Target, a head-to-tail connector complex protein from an unclassified Caudoviricetes virus (possibly a single domain of it): MVSRVGSNQFSKRLRLRKEKFEGASERMLKDAATAALEVMAANTPVDTSRALSNWLVTRDGPSSDYIEAHTPGKRGSTASMSLADTLALGRAEIEMFDMSRDADLFITNNTPYLRYNNGSTLTLLGQQAAKSALVGAKLFS

Starting nanobody (VHH): QVQLQESGGGLVQAGGSLRLSCAVSGITSSDYAMYWYRQAPGKQRELVAIITAGGITKYADSAKGRFTISRDNTKNTVYLQMDNLKPEDTAVYYCNADVDFIYYWGQGTQVTVSS

This is the structural model for those sequences.
Amino acid sequence: MVSRVGSNQFSKRLRLRKEKFEGASERMLKDAATAALEVMAANTPVDTSRALSNWLVTRDGPSSDYIEAHTPGKRGSTASMSLADTLALGRAEIEMFDMSRDADLFITNNTPYLRYNNGSTLTLLGQQAAKSALVGAKLFS
Amino acid sequence: QVQLQESGGGLVQAGGSLRLSCAVSGITSSDYAMYWYRQAPGKQRELVAIITAGGITKYADSAKGRFTISRDNTKNTVYLQMDNLKPEDTAVYYCNADVDFIYYWGQGTQVTVSS
């Protein structure tokens, strides 16, 4: 399938730029990105698991991919496995972020219906989760 | 009461191999990903490898080509095969599972690689 670059109107994305997080450590940025991914994935409707599987983390620009579900299936029967795999793959990419080489972490979902109804709300929740993680870390560091 | 128990650590010469195991109890499902992390003295805990519930594996750059993660769902056990070990691999190795946003950690197993 030919993927389109991140100017697509139906994509939703969250960009975490290291330059916007003055004073944040690499670990703090990784924790913020993880918090955002978890909230967005956990609140994704799971009718076919495909939307859930499309929370994709990248370092070199927003993903233009729209992939098949990690574990295809009906509501409830495969959602926990698709959620676990979405989180695992995203955490791996986040943990590979290197402040000396990377400028950004992108969390992107190109599922068409998320753009229209749920995607905007989900990315706002992700932004709030990332901000809360950074504020908490600064208060306790 | 999910519990993770690592085993297989020890002292090994550089260039040698070890196989770590992580047995998961208190859950009968395999619908979770498993992770290996390590923490060297004075350093932050870092990811080494993951295996997804669907069996996809990923590795940190420091582990690629030398370490292999695998799982046996009939035994609810994950493994880390470590080959061509180097002194910089010396660390406490932890397994981790994310089950419904609850992170379960093992107690860790020490791996020491002598030159």

The site centred on a helical stretch of the target running from Met81 to Met96, where nonpolar residues are interspersed with charged ones. In the starting model, the nanobody's CDR2 lay against target Asp85, Ala88, Leu89 and Ala92. Its Tyr37 and Asn96 hydrogen-bonded to target Arg91, CDR1 reached target Ser80 and Met81, and CDR3 extended to target Glu38 and Leu87.

All structures and outcomes described here came from computation, and no affinity was measured. Residues are numbered sequentially along each chain, without an antibody numbering scheme. Every swap was made in the nanobody and compared with the parent sequence, meaning the best design up to that step.

## Step 1: position 54

With p.Gly54Phe, predicted binding was essentially unchanged. Gly54, in CDR2, hydrogen-bonded to target Asp85 through its backbone. Phenylalanine kept that bond and laid its ring against target Thr71, Pro72 and Met81, while nanobody Thr52 gained a hydrogen bond to Asp85. The added contacts brought no net benefit, perhaps because they were offset by the loss of glycine's backbone freedom. The swap was not kept.

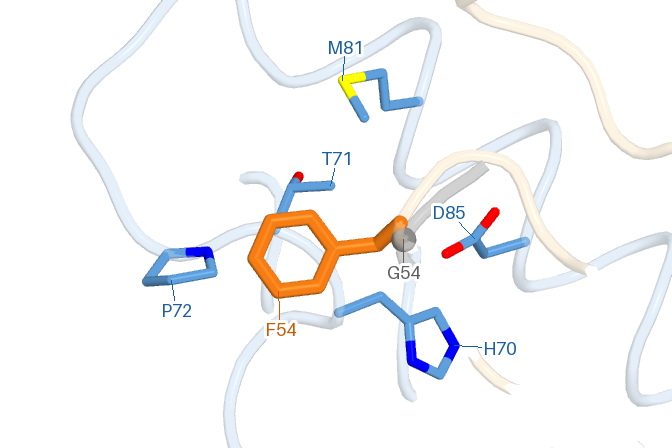
The p.Gly54Phe swap beside target His70, Pro72, Met81 and Asp85, with the old side chain gray, the new one orange and target residues blue. In every panel, a dashed line is a polar contact in that particular model; the text follows the consensus of the predictions, so the two can differ.

## Step 2: position 52

The p.Thr52Ile variant was a far better predicted binder. Thr52, also in CDR2, rested against target Asp85 and Leu89. Isoleucine retained both and reached target His70 as well. It branches like threonine but is larger and lacks the hydroxyl, which probably suited the nonpolar surface around Leu89.

The nanobody also shifted on the target. Its Leu47 met target Met96, and its Lys58 formed a salt bridge with target Glu93. In exchange, nanobody Tyr35 and Tyr37 lost their contacts with target Arg91, and Phe101 left target Glu38. The gain may therefore have reflected the new pose as well as the local fit. This variant became the parent sequence.

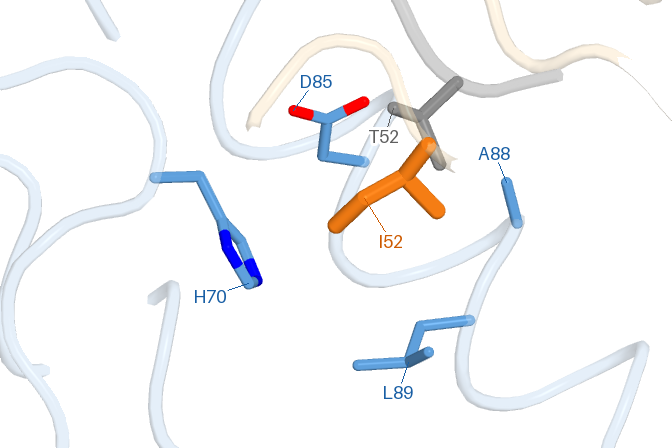
The p.Thr52Ile swap with target His70, Asp85, Ala88 and Leu89.

## Step 3: position 101

Computed binding held about level after p.Phe101Leu. In CDR3, Phe101 had leaned on target Leu87, whereas the smaller leucine only grazed target Arg91. Since the ring could be removed at no evident cost, its contact with Leu87 seemed to contribute little in this pose. The parent sequence kept Phe101.

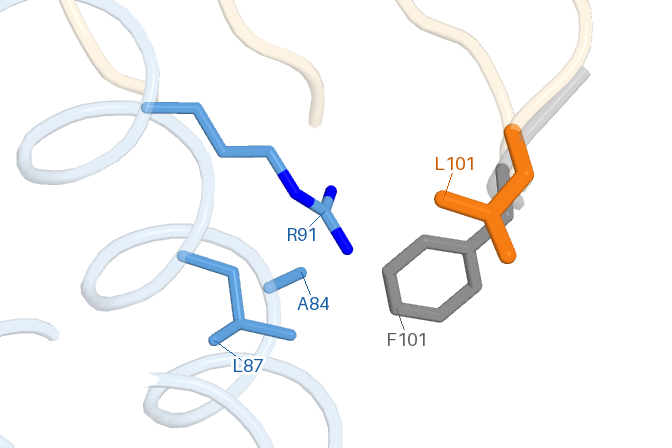
The p.Phe101Leu swap with target Ala84, Leu87 and Arg91.

## Step 4: positions 50 and 103

Predicted binding was much weaker for p.Ile50Thr + p.Tyr103Leu. In the parent sequence, Ile50 of CDR2 covered target Ala88 and Ala92, while Tyr103 of CDR3 had no consistent contact with the target. The double variant could not be placed reliably.

Alanines one helical turn apart offer a low, nonpolar surface, which a shorter and more polar threonine would be expected to cover poorly. That made position 50 the likelier cause, although neither swap was tested alone. Both were dropped.

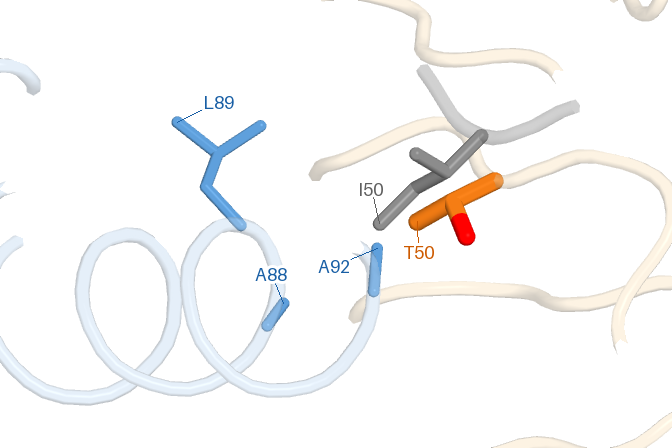
The p.Ile50Thr swap with target Ala88, Leu89 and Ala92.

## Step 5: position 52

Computed binding went down sharply with p.Ile52Tyr. Ile52 had fitted among target His70, Asp85 and Leu89, and with tyrosine in its place the model found no dependable binding arrangement. A long, rigid ring ending in a hydroxyl may have been too much for a space that suited a compact aliphatic group. Ile52 stayed.

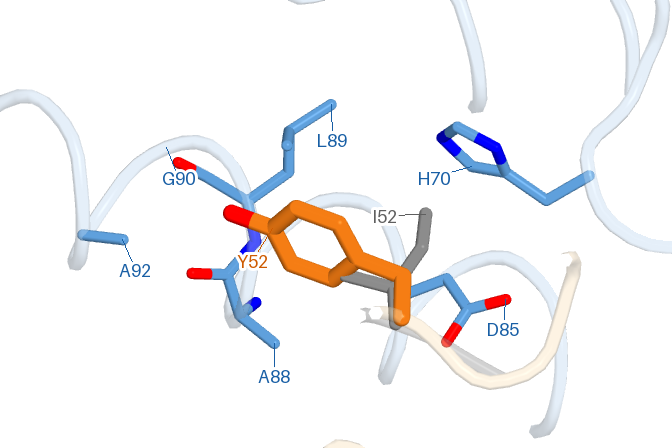
The p.Ile52Tyr variant overlaid on the parent's pose, with target His70, Asp85, Leu89 and Ala92.

## Step 6: position 33

The p.Ala33Leu swap gave a much poorer predicted binder. Ala33, in CDR1, made only glancing contact with target Ala88, and the leucine variant had no well-defined pose. A light contact need not mean that there is room to fill. The larger side chain may have held the target helix away or crowded the nanobody's own loops. Alanine was retained.

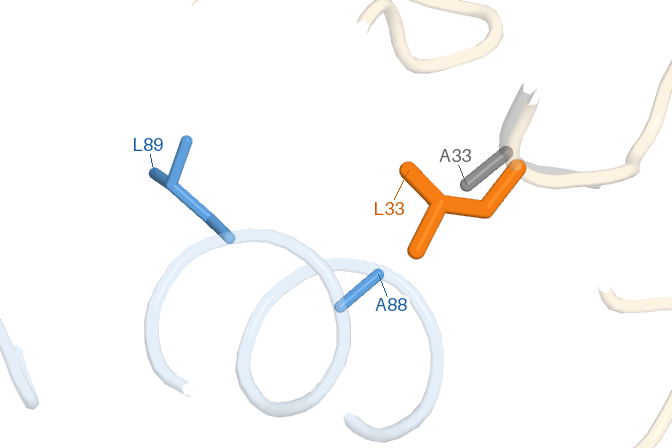
The p.Ala33Leu variant overlaid on the parent's pose, with target Ala88 and Leu89.

## Step 7: position 35

After p.Tyr35Glu, predicted binding was far weaker. Tyr35 of CDR1 only brushed target Ala88 in the parent sequence, yet the glutamate variant could not be docked with any certainty. So slight a contact did not explain the size of the loss. The ring may have supported neighbouring nanobody side chains, or a charge may have been costly beside a nonpolar part of the helix. The swap was discarded.

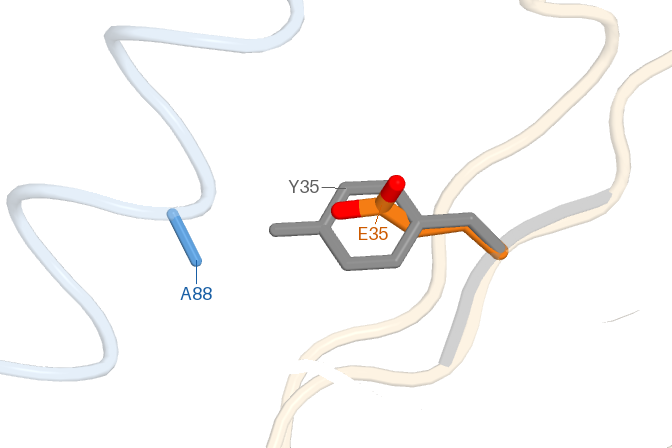
The p.Tyr35Glu variant overlaid on the parent's pose, with target Ala88.

## Step 8: position 54

For p.Gly54Tyr, computed binding fell steeply. Gly54 still made its backbone hydrogen bond to target Asp85 in the parent sequence, but no reliable complex emerged with tyrosine.

Phenylalanine had been tolerated here in step 1, so ring size alone was not a sufficient explanation. That earlier variant had Thr52 and preceded the change of pose. Either the shifted CDR2 left less room for a ring or the tyrosine hydroxyl was unwelcome, and the two steps could not separate these possibilities. Gly54 was kept.

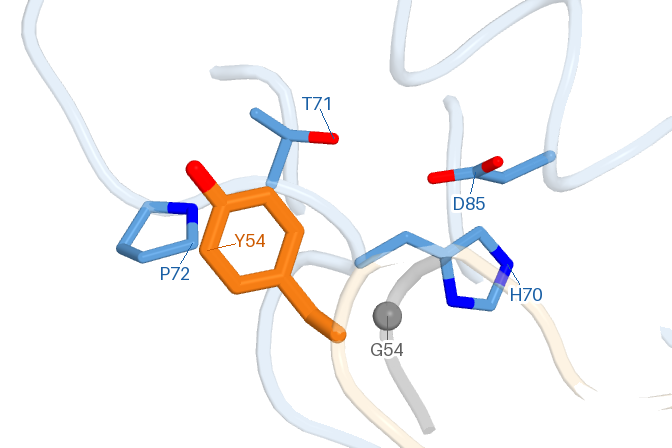
The p.Gly54Tyr swap with target His70, Thr71, Pro72 and Asp85.

## Step 9: position 98

Predicted binding was stronger with p.Asp98Glu. Asp98, in CDR3, had come just within reach of target Arg91, and glutamate formed a salt bridge with it. The swap preserved the negative charge and added a methylene group, which presumably let the carboxylate get close enough to pair with the arginine. Glu98 joined Ile52 in the parent sequence.

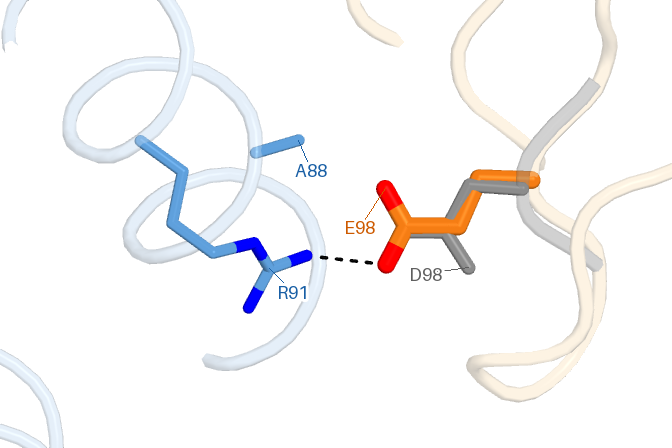
The p.Asp98Glu swap with target Ala88 and Arg91.

## Step 10: position 52

The p.Ile52His variant was a far poorer predicted binder. Isoleucine's contacts with target His70, Asp85 and Leu89 gave way to an unresolved pose. Histidine is smaller than tyrosine but is likewise flat and partly polar, so the result suggested that shape and hydrophobicity mattered here as well as size. The parent sequence was unchanged.

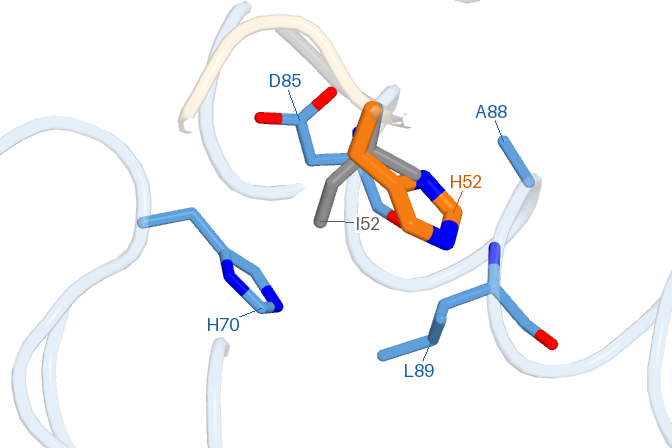
The p.Ile52His variant overlaid on the parent's pose, with target His70, Asp85, Ala88 and Leu89.

## Step 11: position 52

With p.Ile52Thr, which restored the starting residue, computed binding went down by a wide margin. Threonine still touched target Asp85 and Leu89 but no longer reached His70. Elsewhere, nanobody Tyr37 lost the hydrogen bond and close contact that it had made with target Glu95 in the parent sequence.

This mirrored step 2 and showed that Glu98 could not substitute for Ile52. The isoleucine appeared to influence how the wider binding face was seated, and it was retained.

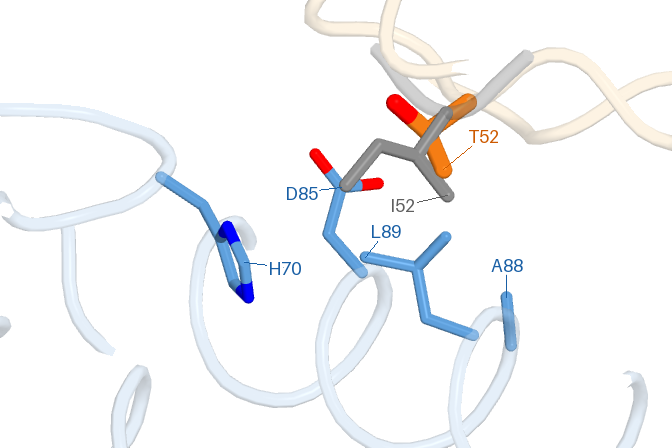
The p.Ile52Thr swap with target His70, Asp85, Ala88 and Leu89.

## Step 12: position 58

Predicted binding became much weaker on introducing p.Lys58Glu. Lys58 of CDR2 lay along target Leu89 and Glu93 and formed a salt bridge with the latter. The glutamate variant yielded no trustworthy pose. Reversing the charge would have set one carboxylate near another and shortened the side chain beside Leu89, so the damage may have gone well beyond a lost salt bridge. Lys58 remained.

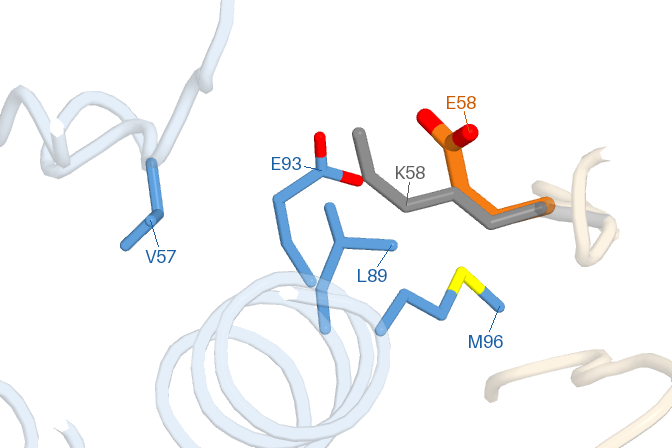
The p.Lys58Glu variant overlaid on the parent's pose, with target Val57, Leu89, Glu93 and Met96.

## Step 13: position 103

The p.Tyr103Ser swap made no appreciable difference to computed binding. Tyr103 had skimmed target Arg91, and serine made no persistent contact. This CDR3 ring thus seemed dispensable, which strengthened the suspicion that p.Ile50Thr caused the loss in step 4, though the replacement and the parent sequence both differed there. Serine was not carried forward.

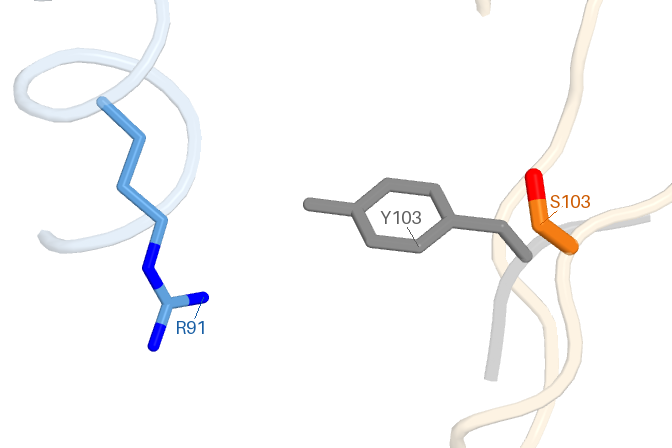
The p.Tyr103Ser swap with target Arg91.

## Step 14: positions 31 and 56

The p.Asp31Asn + p.Ile56Leu variant was a better predicted binder. In CDR1, residue 31 lightly touched target Met81 both before and after. In CDR2, leucine sat against target Leu89 as isoleucine had done.

The contacts therefore did not explain the gain. Removing a negative charge near a helix bearing Asp85 could have helped, as could the different branching of leucine, but neither swap could be credited separately. Both entered the parent sequence.

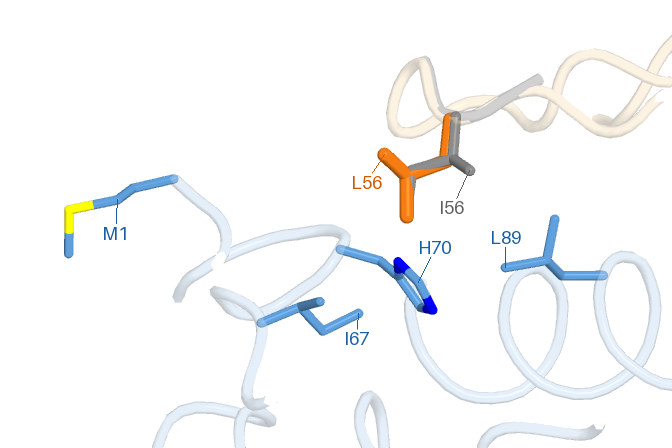
The p.Ile56Leu swap with target Met1, Ile67, His70 and Leu89.

## Step 15: positions 53 and 58

Computed binding stayed much the same with p.Ala53Gly + p.Lys58Arg. Glycine preserved the backbone hydrogen bond from CDR2 position 53 to target Asp85, an interaction that needs no side chain. Arginine remained against target Leu89 but lost lysine's contact and salt bridge with target Glu93.

Unless the swaps offset each other, that salt bridge was not essential. Read alongside step 12, the result suggested that a long, positive side chain at position 58 mattered more than the exact pairing. Neither swap was kept.

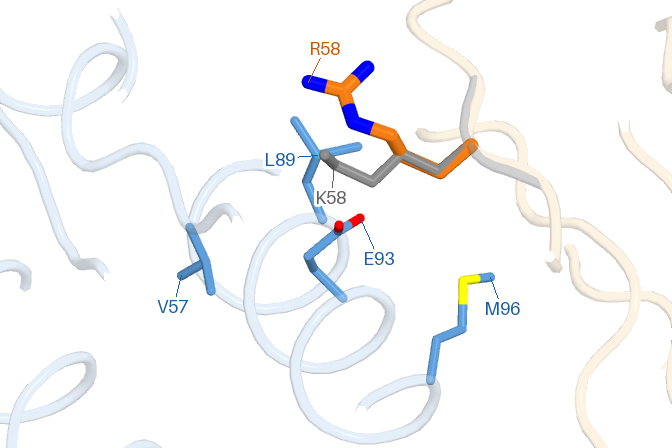
The p.Lys58Arg swap with target Val57, Leu89, Glu93 and Met96.

## Resulting design

The best design overall came from step 14 and carried p.Asp31Asn + p.Thr52Ile + p.Ile56Leu + p.Asp98Glu. Its predicted binding was far stronger than that of the starting nanobody, and its interface was modelled with confidence.

Final sequence: QVQLQESGGGLVQAGGSLRLSCAVSGITSSNYAMYWYRQAPGKQRELVAIIIAGGLTKYADSAKGRFTISRDNTKNTVYLQMDNLKPEDTAVYYCNAEVDFIYYWGQGTQVTVSS

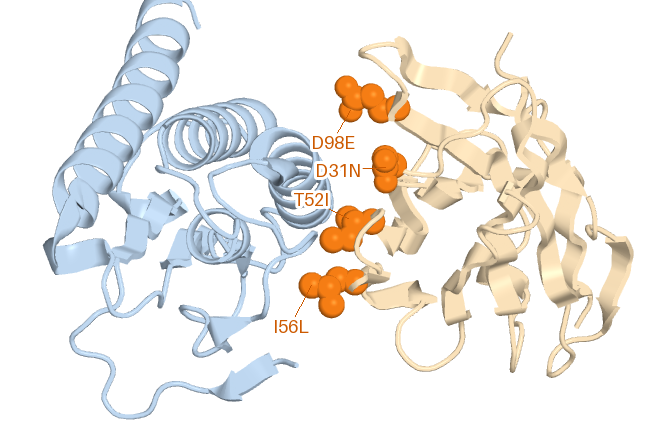
The whole final complex, with the target pale blue, the nanobody pale orange and the side chains that differ from the start shown as orange spheres.

## What the predictions favored

The modelled interface rested mainly on CDR2 and nearby framework residues. Nanobody Leu47, Ile50, Ile52 and Leu56 together covered the helix face formed by target Ala88, Leu89, Ala92 and Met96, while the backbone at positions 53 and 54 hydrogen-bonded to target Asp85. The clearest preference was for a compact, aliphatic side chain at position 52, where isoleucine reached target His70 and far outperformed threonine, tyrosine and histidine.

Around this nonpolar core, the predictions favored a long, positive residue at nanobody position 58, near target Leu89 and Glu93. They also preferred glutamate to aspartate at position 98, although its salt bridge with target Arg91 was not among the final model's main contacts. In the framework, Tyr37 hydrogen-bonded to target Glu95, Asp61 paired with target Arg59 and Arg101, and Lys64 lay near the like-charged target Arg59, but none of these was varied. Nanobody positions 101 and 103 each tolerated a smaller side chain.

The changes to avoid, as predicted, were a polar or ring-bearing residue at nanobody position 52, added bulk at 33, glutamate at 35 or 58, tyrosine at 54 alongside Ile52, and probably a smaller, polar residue at 50.